# A helical minibinder on the sheet of an AtuA-like protein

A glycine lay in the middle of the binding site, a strand position with no side chain among hydrophobic neighbours. It belonged to the target, an AtuA-like ferredoxin-fold domain-containing protein from Brevibacterium, and the starting design was a 76-residue minibinder laid across it.

Target sequence: MTTKSEQAVTVDDLATVRTGDKGDTLILGVVARDGVDFSGLSRAITEEAVADHFGLPVSRVKRSLLSGLNAMSFELKGMLGSGVTGVSHLDGHGKTLSYHLLTMQVTH

Starting binder sequence: MEDVRRELEELKREFLEGRRPELFKDINKVFIDMIEIYLENPKRSGSPRDIRNRKIAREILADAKEFLREQERALN

This is the structural model for those sequences.
């Protein structure tokens, strides 16, 4: 079993993800792996793409770019209280949702 | 690295305003984790720009961790 079925490129292939949560807001940190072009990554992993992947209105997603770290972060308002992923409050501060982001397919 | 320094200063400002202290801790933890992940990438340690960026990143990381310690002391 691989994380790359059907030859799709996923966030997990391109980046390391960390999560935080408080209340109903999920916080995602995304750090490009060595050798990944951050410009291209940031054009692929947009507020719209993340919102669409998690089933949220784009107005609930805010991205912050940390280009000096080859990284970006997202705040997903209401994500943890909505039940969209089938989990209303997550074990370990959103570790399950970090896995969910890691499987998002991207064009790079 | 100016964007990373700006982000830390904004996080500090939001904590000092006291509006969302619990969200703040989580954001700071993720912020610290991202810097640590960046620094653990050894394959970029050769260029003058990368050396400078890594030095600045270490300084920002230390500042962020000290800020969190100060937050804990201020709550006592």
């Amino acid at each position: 079993m691989t994380t790359k079925s059907e030859q799709a490129v996923t966030v997990d292939d391109l980046a390391t993800v960390r999560t935080g949560d408080k209340g109903d807001t999920l916080i995602l940190g995304v750090v490009a792996r060595d050798g990944v072009d951050f410009s291209g990554l940031s054009r692929a992993i947009t507020e719209e793409a993340v919102a669409d992947h998690f089933g949220l209105p784009v107005s609930r997603v805010k991205r912050s770019l940390l280009s000096g770290l080859n990284a970006m972060s997202f705040e997903l308002k209401g994500m943890l209280g909505s039940g969209v992923t089938g989990v209303s409050h997550l074990d370990g501060h959103g570790k399950t949702l970090s896995y969910h982001l890691l499987t998002m397919q991207v064009t790079h | 690295m100016e964007d990373v320094r700006r982000e830390l200063e904004e996080l500090k400002r939001e904590f000092l305003e006291g509006r969302r202290p619990e969200l703040f801790k989580d954001i700071n933890k993720v912020f610290i984790d991202m810097i640590e992940i960046y620094l653990e990438n050894p394959k970029r340690s050769g260029s003058p720009r990368d050396i400078r960026n890594r030095k600045i990143a270490r300084e920002i990381l230390a500042d962020a961790k000290e800020f969190l310690r100060e937050q804990e002391r201020a709550l006592n």

The binder's second helix ran over the target's strands, including that glycine, G29, while its first helix met the target around L66 to L69. All structures and binding changes here were computed, and none was checked by experiment. Each variant was compared with the template, meaning the best design at that point.

## The middle of the sheet

For M34→Y, the predicted change in binding was a large decrease. In the binder's second helix, M34 had rested over target G29, among V31, L66 and S73. With tyrosine there, the binder could not be placed reliably. The rigid, bulky ring probably did not fit a hollow that accepted flexible methionine.

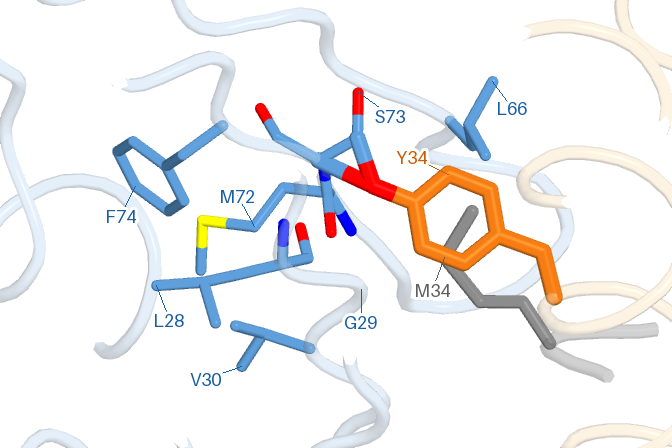
M34→Y beside target G29, L66 and S73, with the old side chain gray, the new one orange and target residues blue. Throughout, dashed lines are the polar contacts of just the one model drawn; some don't hold up in repeat predictions, and the text doesn't count them.

Checked in silico, M34→V looked like a wash. Valine still covered target G29 and V31 but fell short of L66 and S73. A compact hydrophobic side chain therefore seemed sufficient at this position. The template kept M34.

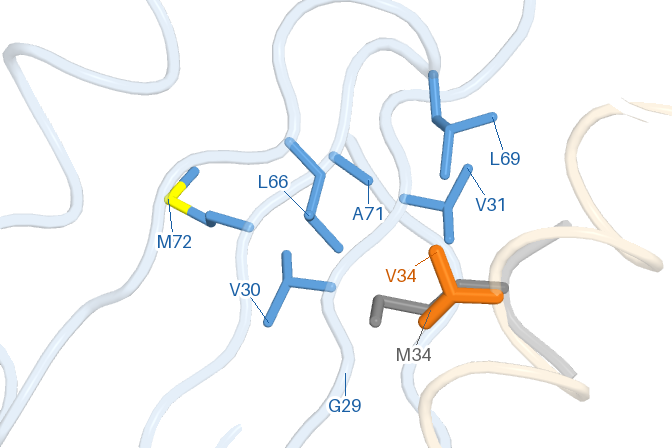
M34→V with target G29, V31 and L66.

The I27→A variant's predicted affinity was maintained. Binder I27, earlier in the same helix, had leaned against the target's own I27, whereas alanine only grazed that residue and D21. Binder L23 picked up a contact with target G23. The isoleucine's packing was apparently dispensable or compensated, and the replacement was not kept.

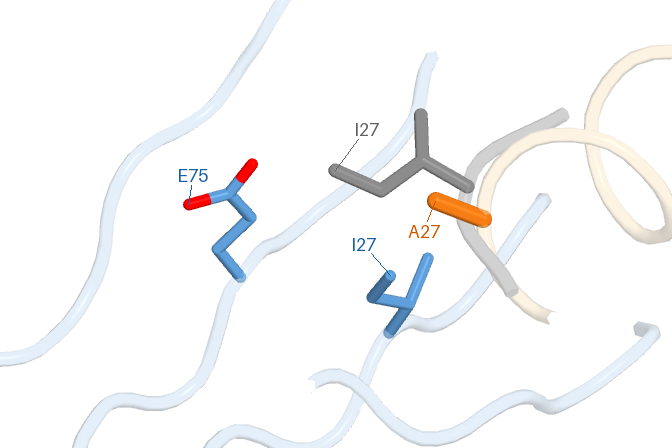
Binder I27→A with target I27 and E75.

## The edges of the sheet

With R44→N, the modelled complex seemed just as tightly bound. R44 sat in a binder loop and merely brushed target N70, and asparagine made no lasting contact with the target. There was probably little to lose here, and the template stayed as it was.

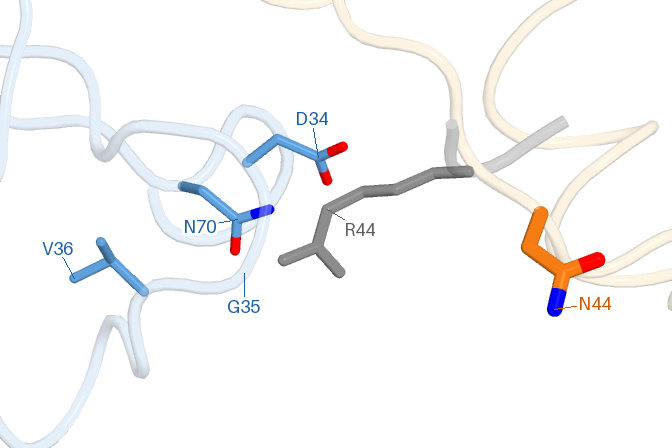
R44→N near target D34 and N70.

For binding to the target, E7→Y was predicted to be beneficial. Glutamate in the binder's first helix had touched target L66. Tyrosine kept that contact, spread onto S64 and S73, and formed a hydrogen bond with S73. A broad ring plausibly suited this uncharged strand surface better than a carboxylate, which is costly to remove from water. The Y7 variant became the template.

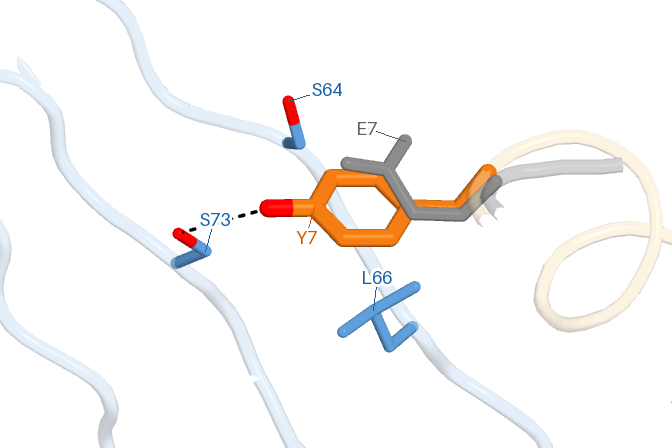
E7→Y with target S64, L66 and S73.

The replacement Y7→F was made in the new template, and the computed outcome was essentially no change. Phenylalanine stayed against target S64 and L66 but gave up both the packing and the hydrogen bond with S73. Since only the hydroxyl had been removed, the ring appeared to account for most of tyrosine's benefit. Y7 was retained.

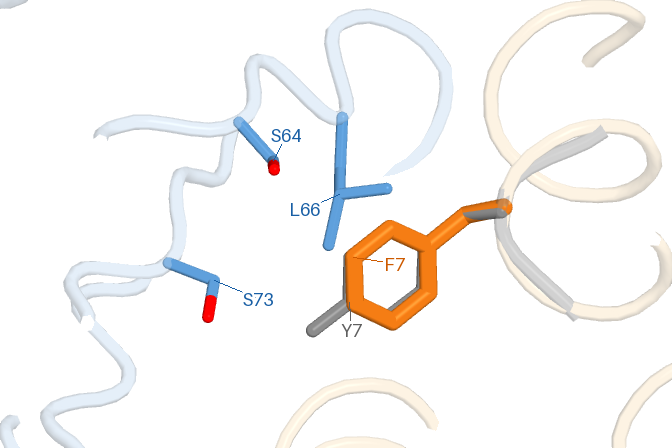
Y7→F with target S64, L66 and S73.

For D26→E, the predicted change in binding was an increase. This second-helix aspartate had been close to the like charge of target D21 in the starting design, and in the template it only skimmed D21, K22 and I27. Glutamate settled against target K22. Its extra methylene may have placed the acid more comfortably between the target's negative and positive groups, although no salt bridge was seen. E26 joined Y7 in the template.

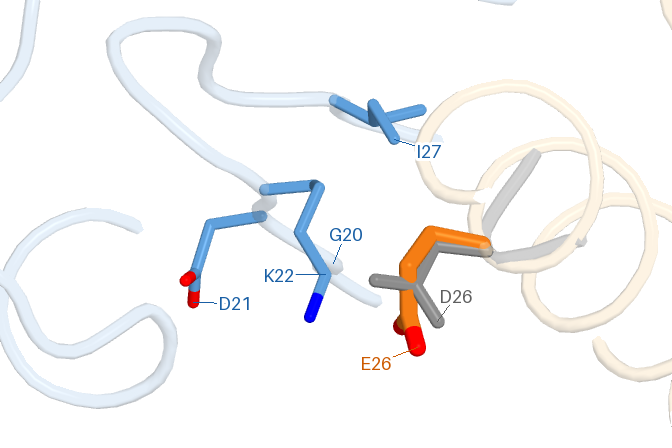
D26→E with target G20, D21, K22 and I27.

## The target's short helix

Checked in silico, M1→Y looked like a major downgrade. The binder's first residue had lain against target G68. Tyrosine kept that contact and added a hydrogen bond to the G68 backbone, while binder I27 lost its contact with target E75. These small shifts did not explain so large a decline. M1 stayed.

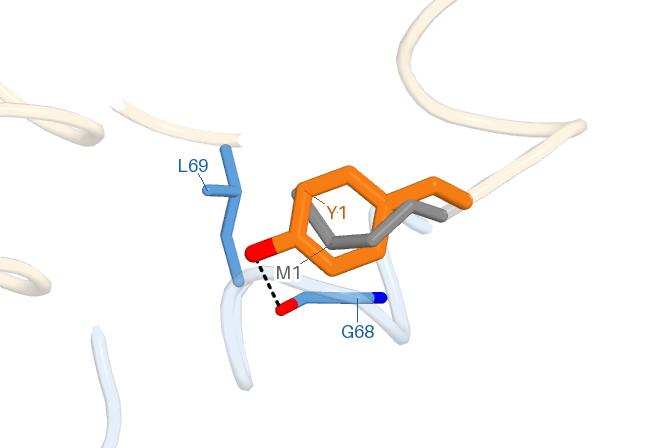
M1→Y beside target G68 and L69.

The A57→F variant's computed affinity held about level. From the binder's third helix, alanine had scarcely reached target L69, while phenylalanine covered both G68 and L69. Binder N41 also gained a contact with target D34. However, binder M1, E26 and V30 came away from target G68, K22 and T19, respectively. The gains and losses may have cancelled, and A57 remained in the template.

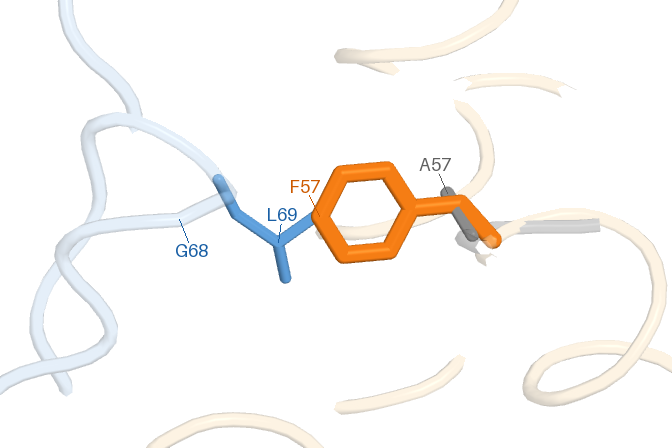
A57→F beside target G68 and L69.

## Along the binder's second helix

With L23→Y, the modelled complex seemed more loosely bound. Leucine, near the start of the helix, had fitted against target K22, T25 and I27, of which tyrosine kept only T25. Farther away, binder D3 and V4 lost contact with target L66 and D3 lost its hydrogen bond to S67, though binder M1 gained target L69. The larger ring may have shifted how the whole binder sat. It was not kept.

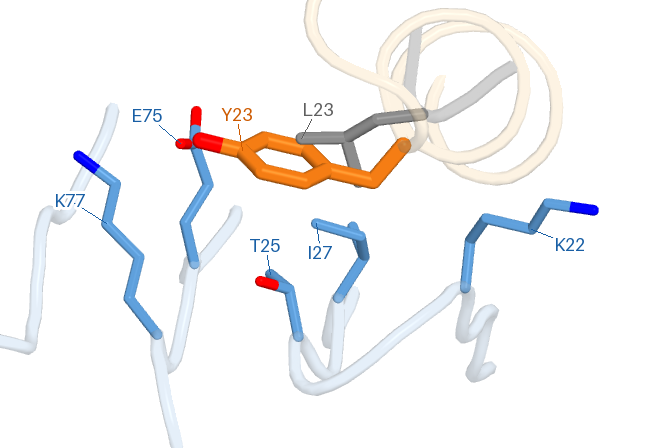
L23→Y with target K22, T25 and I27.

For binding to the target, P42→K was computed to be beneficial. At the other end of the helix, proline had made only glancing contact with target D34, and lysine formed a salt bridge with it. The gain came despite the loss of binder D3's hydrogen bond to target S67 and of the contacts from binder E26 and V30 to target K22 and T19. Charge pairing was a likely cause, though removing proline may also have eased the helix. K42 was carried forward with Y7 and E26.

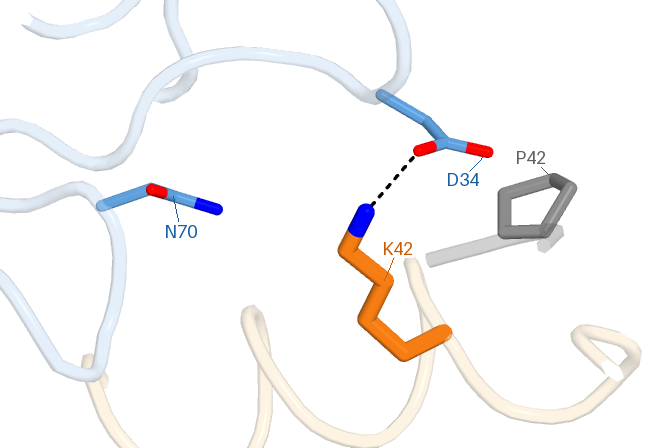
P42→K near target D34 and N70, with the old binder laid onto the new pose.

The replacement I37→P brought a decline in predicted binding. Isoleucine had spanned target T16, R18 and V31, but proline only brushed R18. Binder N41 lost its hydrogen bond to the target A32 backbone, and the salt bridge from K42 to target D34 disappeared. New hydrogen bonds from binder D3 to target S67 and from the binder D33 backbone to target R18 did not make up for this, nor did E26's return to target K22. Both lost packing and helix distortion could have contributed.

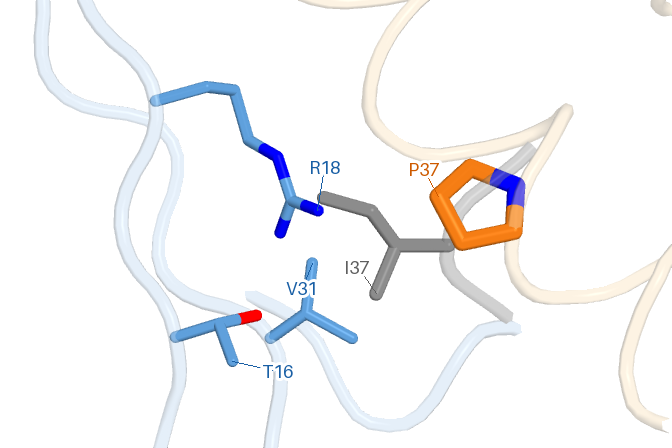
I37→P with target T16, R18 and V31.

For I37→N, the predicted change in binding was a decrease. Asparagine stayed against target R18 but left T16 and V31, and binder N41 again lost its bond to target A32. Binder D33 traded its packing against target R18 for a salt bridge, while D3 and E26 regained target S67 and K22. Because asparagine lacks proline's backbone restriction, the two variants together suggested that hydrophobic cover of T16 and V31 mattered. I37 was retained.

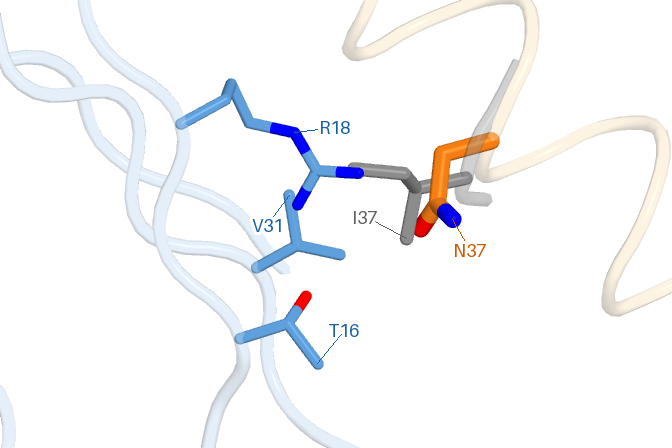
I37→N with target T16, R18 and V31.

Checked in silico on the template that now carried K42, L23→Y looked like a downgrade. This time tyrosine preserved leucine's contacts with target T25 and I27. Binder M1 and V30 gained target L69 and T19, while Y7 lost its hydrogen bond to target S73. That bond had seemed dispensable, so the contacts offered no clear explanation. Leucine was favored in both backgrounds and stayed.

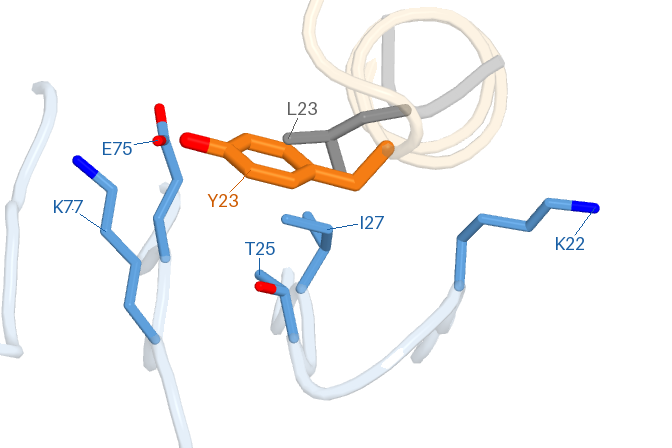
L23→Y with target T25, I27, E75 and K77.

The I27→H variant's predicted affinity was about the same as the template's. Like isoleucine, histidine lay against target I27 and E75, and it added a hydrogen bond to E75. Binder R20 also formed a salt bridge with E75, while Y7's bond to target S73 was lost. The new polar interactions may only have repaid the cost of taking those groups out of water. The template kept isoleucine.

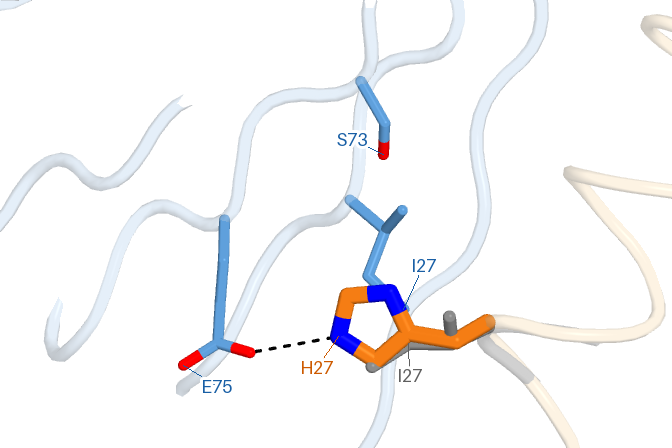
Binder I27→H with target I27, S73 and E75.

With V30→F, the modelled complex seemed far more loosely bound. Valine, in the middle of the helix, had rested on target I27. Phenylalanine reached across R18, T19, G20, I27, L28 and G29, and binder D3 regained its hydrogen bond to target S67. The wider contact probably reflected crowding, with a large ring wedged where the helix ran close to the sheet. V30 stayed.

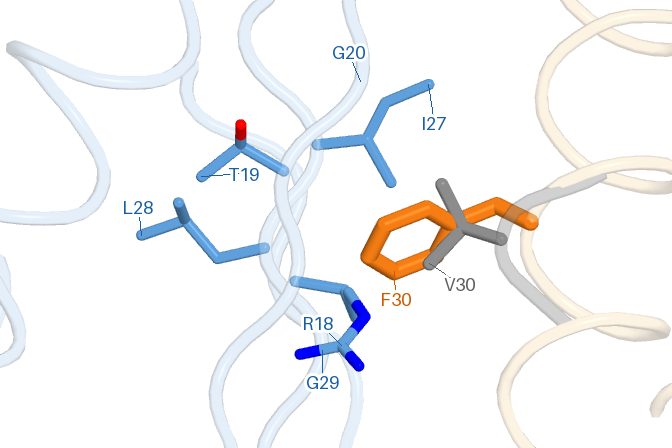
V30→F over target R18 to G20 and I27 to G29.

## The flanks of the interface

For binding to the target, V4→Y was predicted to be neutral. In the binder's first helix, both side chains met target L66, G68 and L69. Binder D3 recovered its hydrogen bond to target S67, while M1 slipped off target G68. This position seemed to have room for a ring without rewarding it, and V4 was kept.

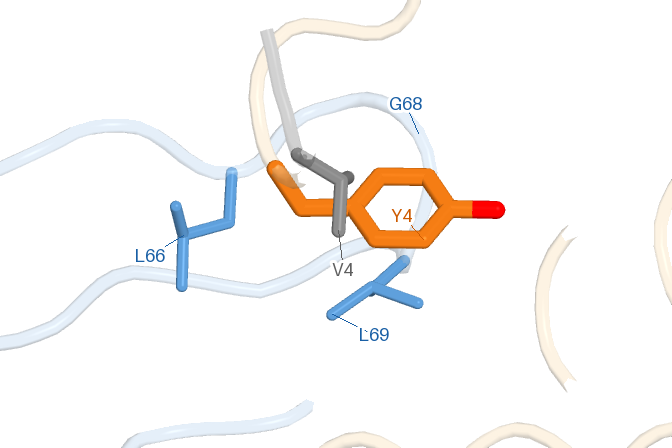
V4→Y with target L66, G68 and L69.

The replacement E26→W was made, and the computed outcome for binding was a decline. In this template, glutamate only lightly touched target D21, K22 and I27, whereas tryptophan lay against K22. Contact with that lysine was thus not enough on its own. Losing the negative charge or adding a bulky, hydrophobic ring beside a polar patch may have been the cost. E26 was retained.

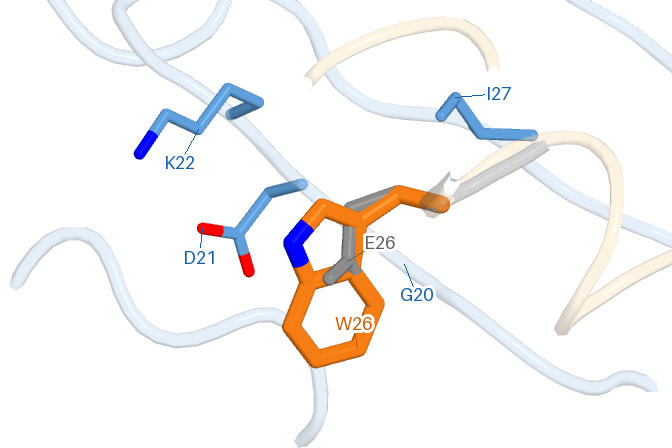
E26→W with target G20, D21, K22 and I27.

## The interface as a whole

The best design carried E7→Y, D26→E and P42→K. It was predicted to bind far better than the starting design, and its interface was modelled with confidence.

Final binder sequence: MEDVRRYLEELKREFLEGRRPELFKEINKVFIDMIEIYLENKKRSGSPRDIRNRKIAREILADAKEFLREQERALN

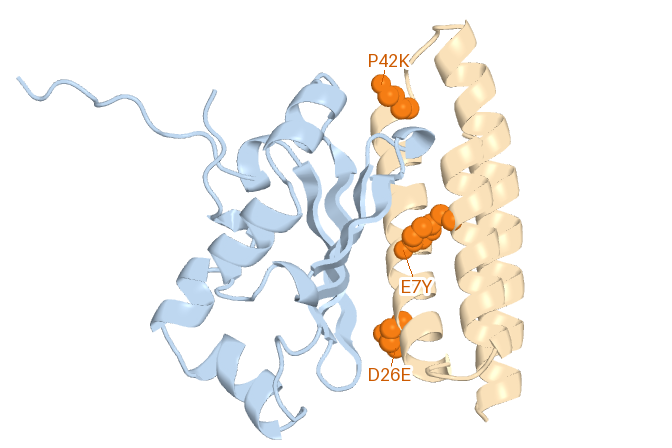
The whole final complex, with the target pale blue, the binder pale orange and the side chains that differ from the start as orange spheres.

The predictions favored a helix presenting modestly sized hydrophobic side chains to the target's sheet: binder L23 against target T25 and I27, V30 against I27, methionine or valine at 34 over G29 and V31, and I37 across T16, R18 and V31. Binder V4, F31, I35 and Y38 covered the patch formed by target L66 and L69, although only V4 among them was varied.

Around that core, the predictions favored an aromatic ring at binder position 7 against target S64 and L66, glutamate at 26 near target K22, and lysine at 42 opposite target D34. Binder positions 4, 27, 44 and 57 tolerated the replacements tried, with no clear gain.

The choices to avoid, on these predictions, were large aromatic rings at binder positions 1, 30 and 34 above all, followed by tyrosine at 23, tryptophan at 26, and proline or asparagine at 37. Matching the size and charge of each side chain to its patch of the target appeared to matter more than adding contacts or hydrogen bonds.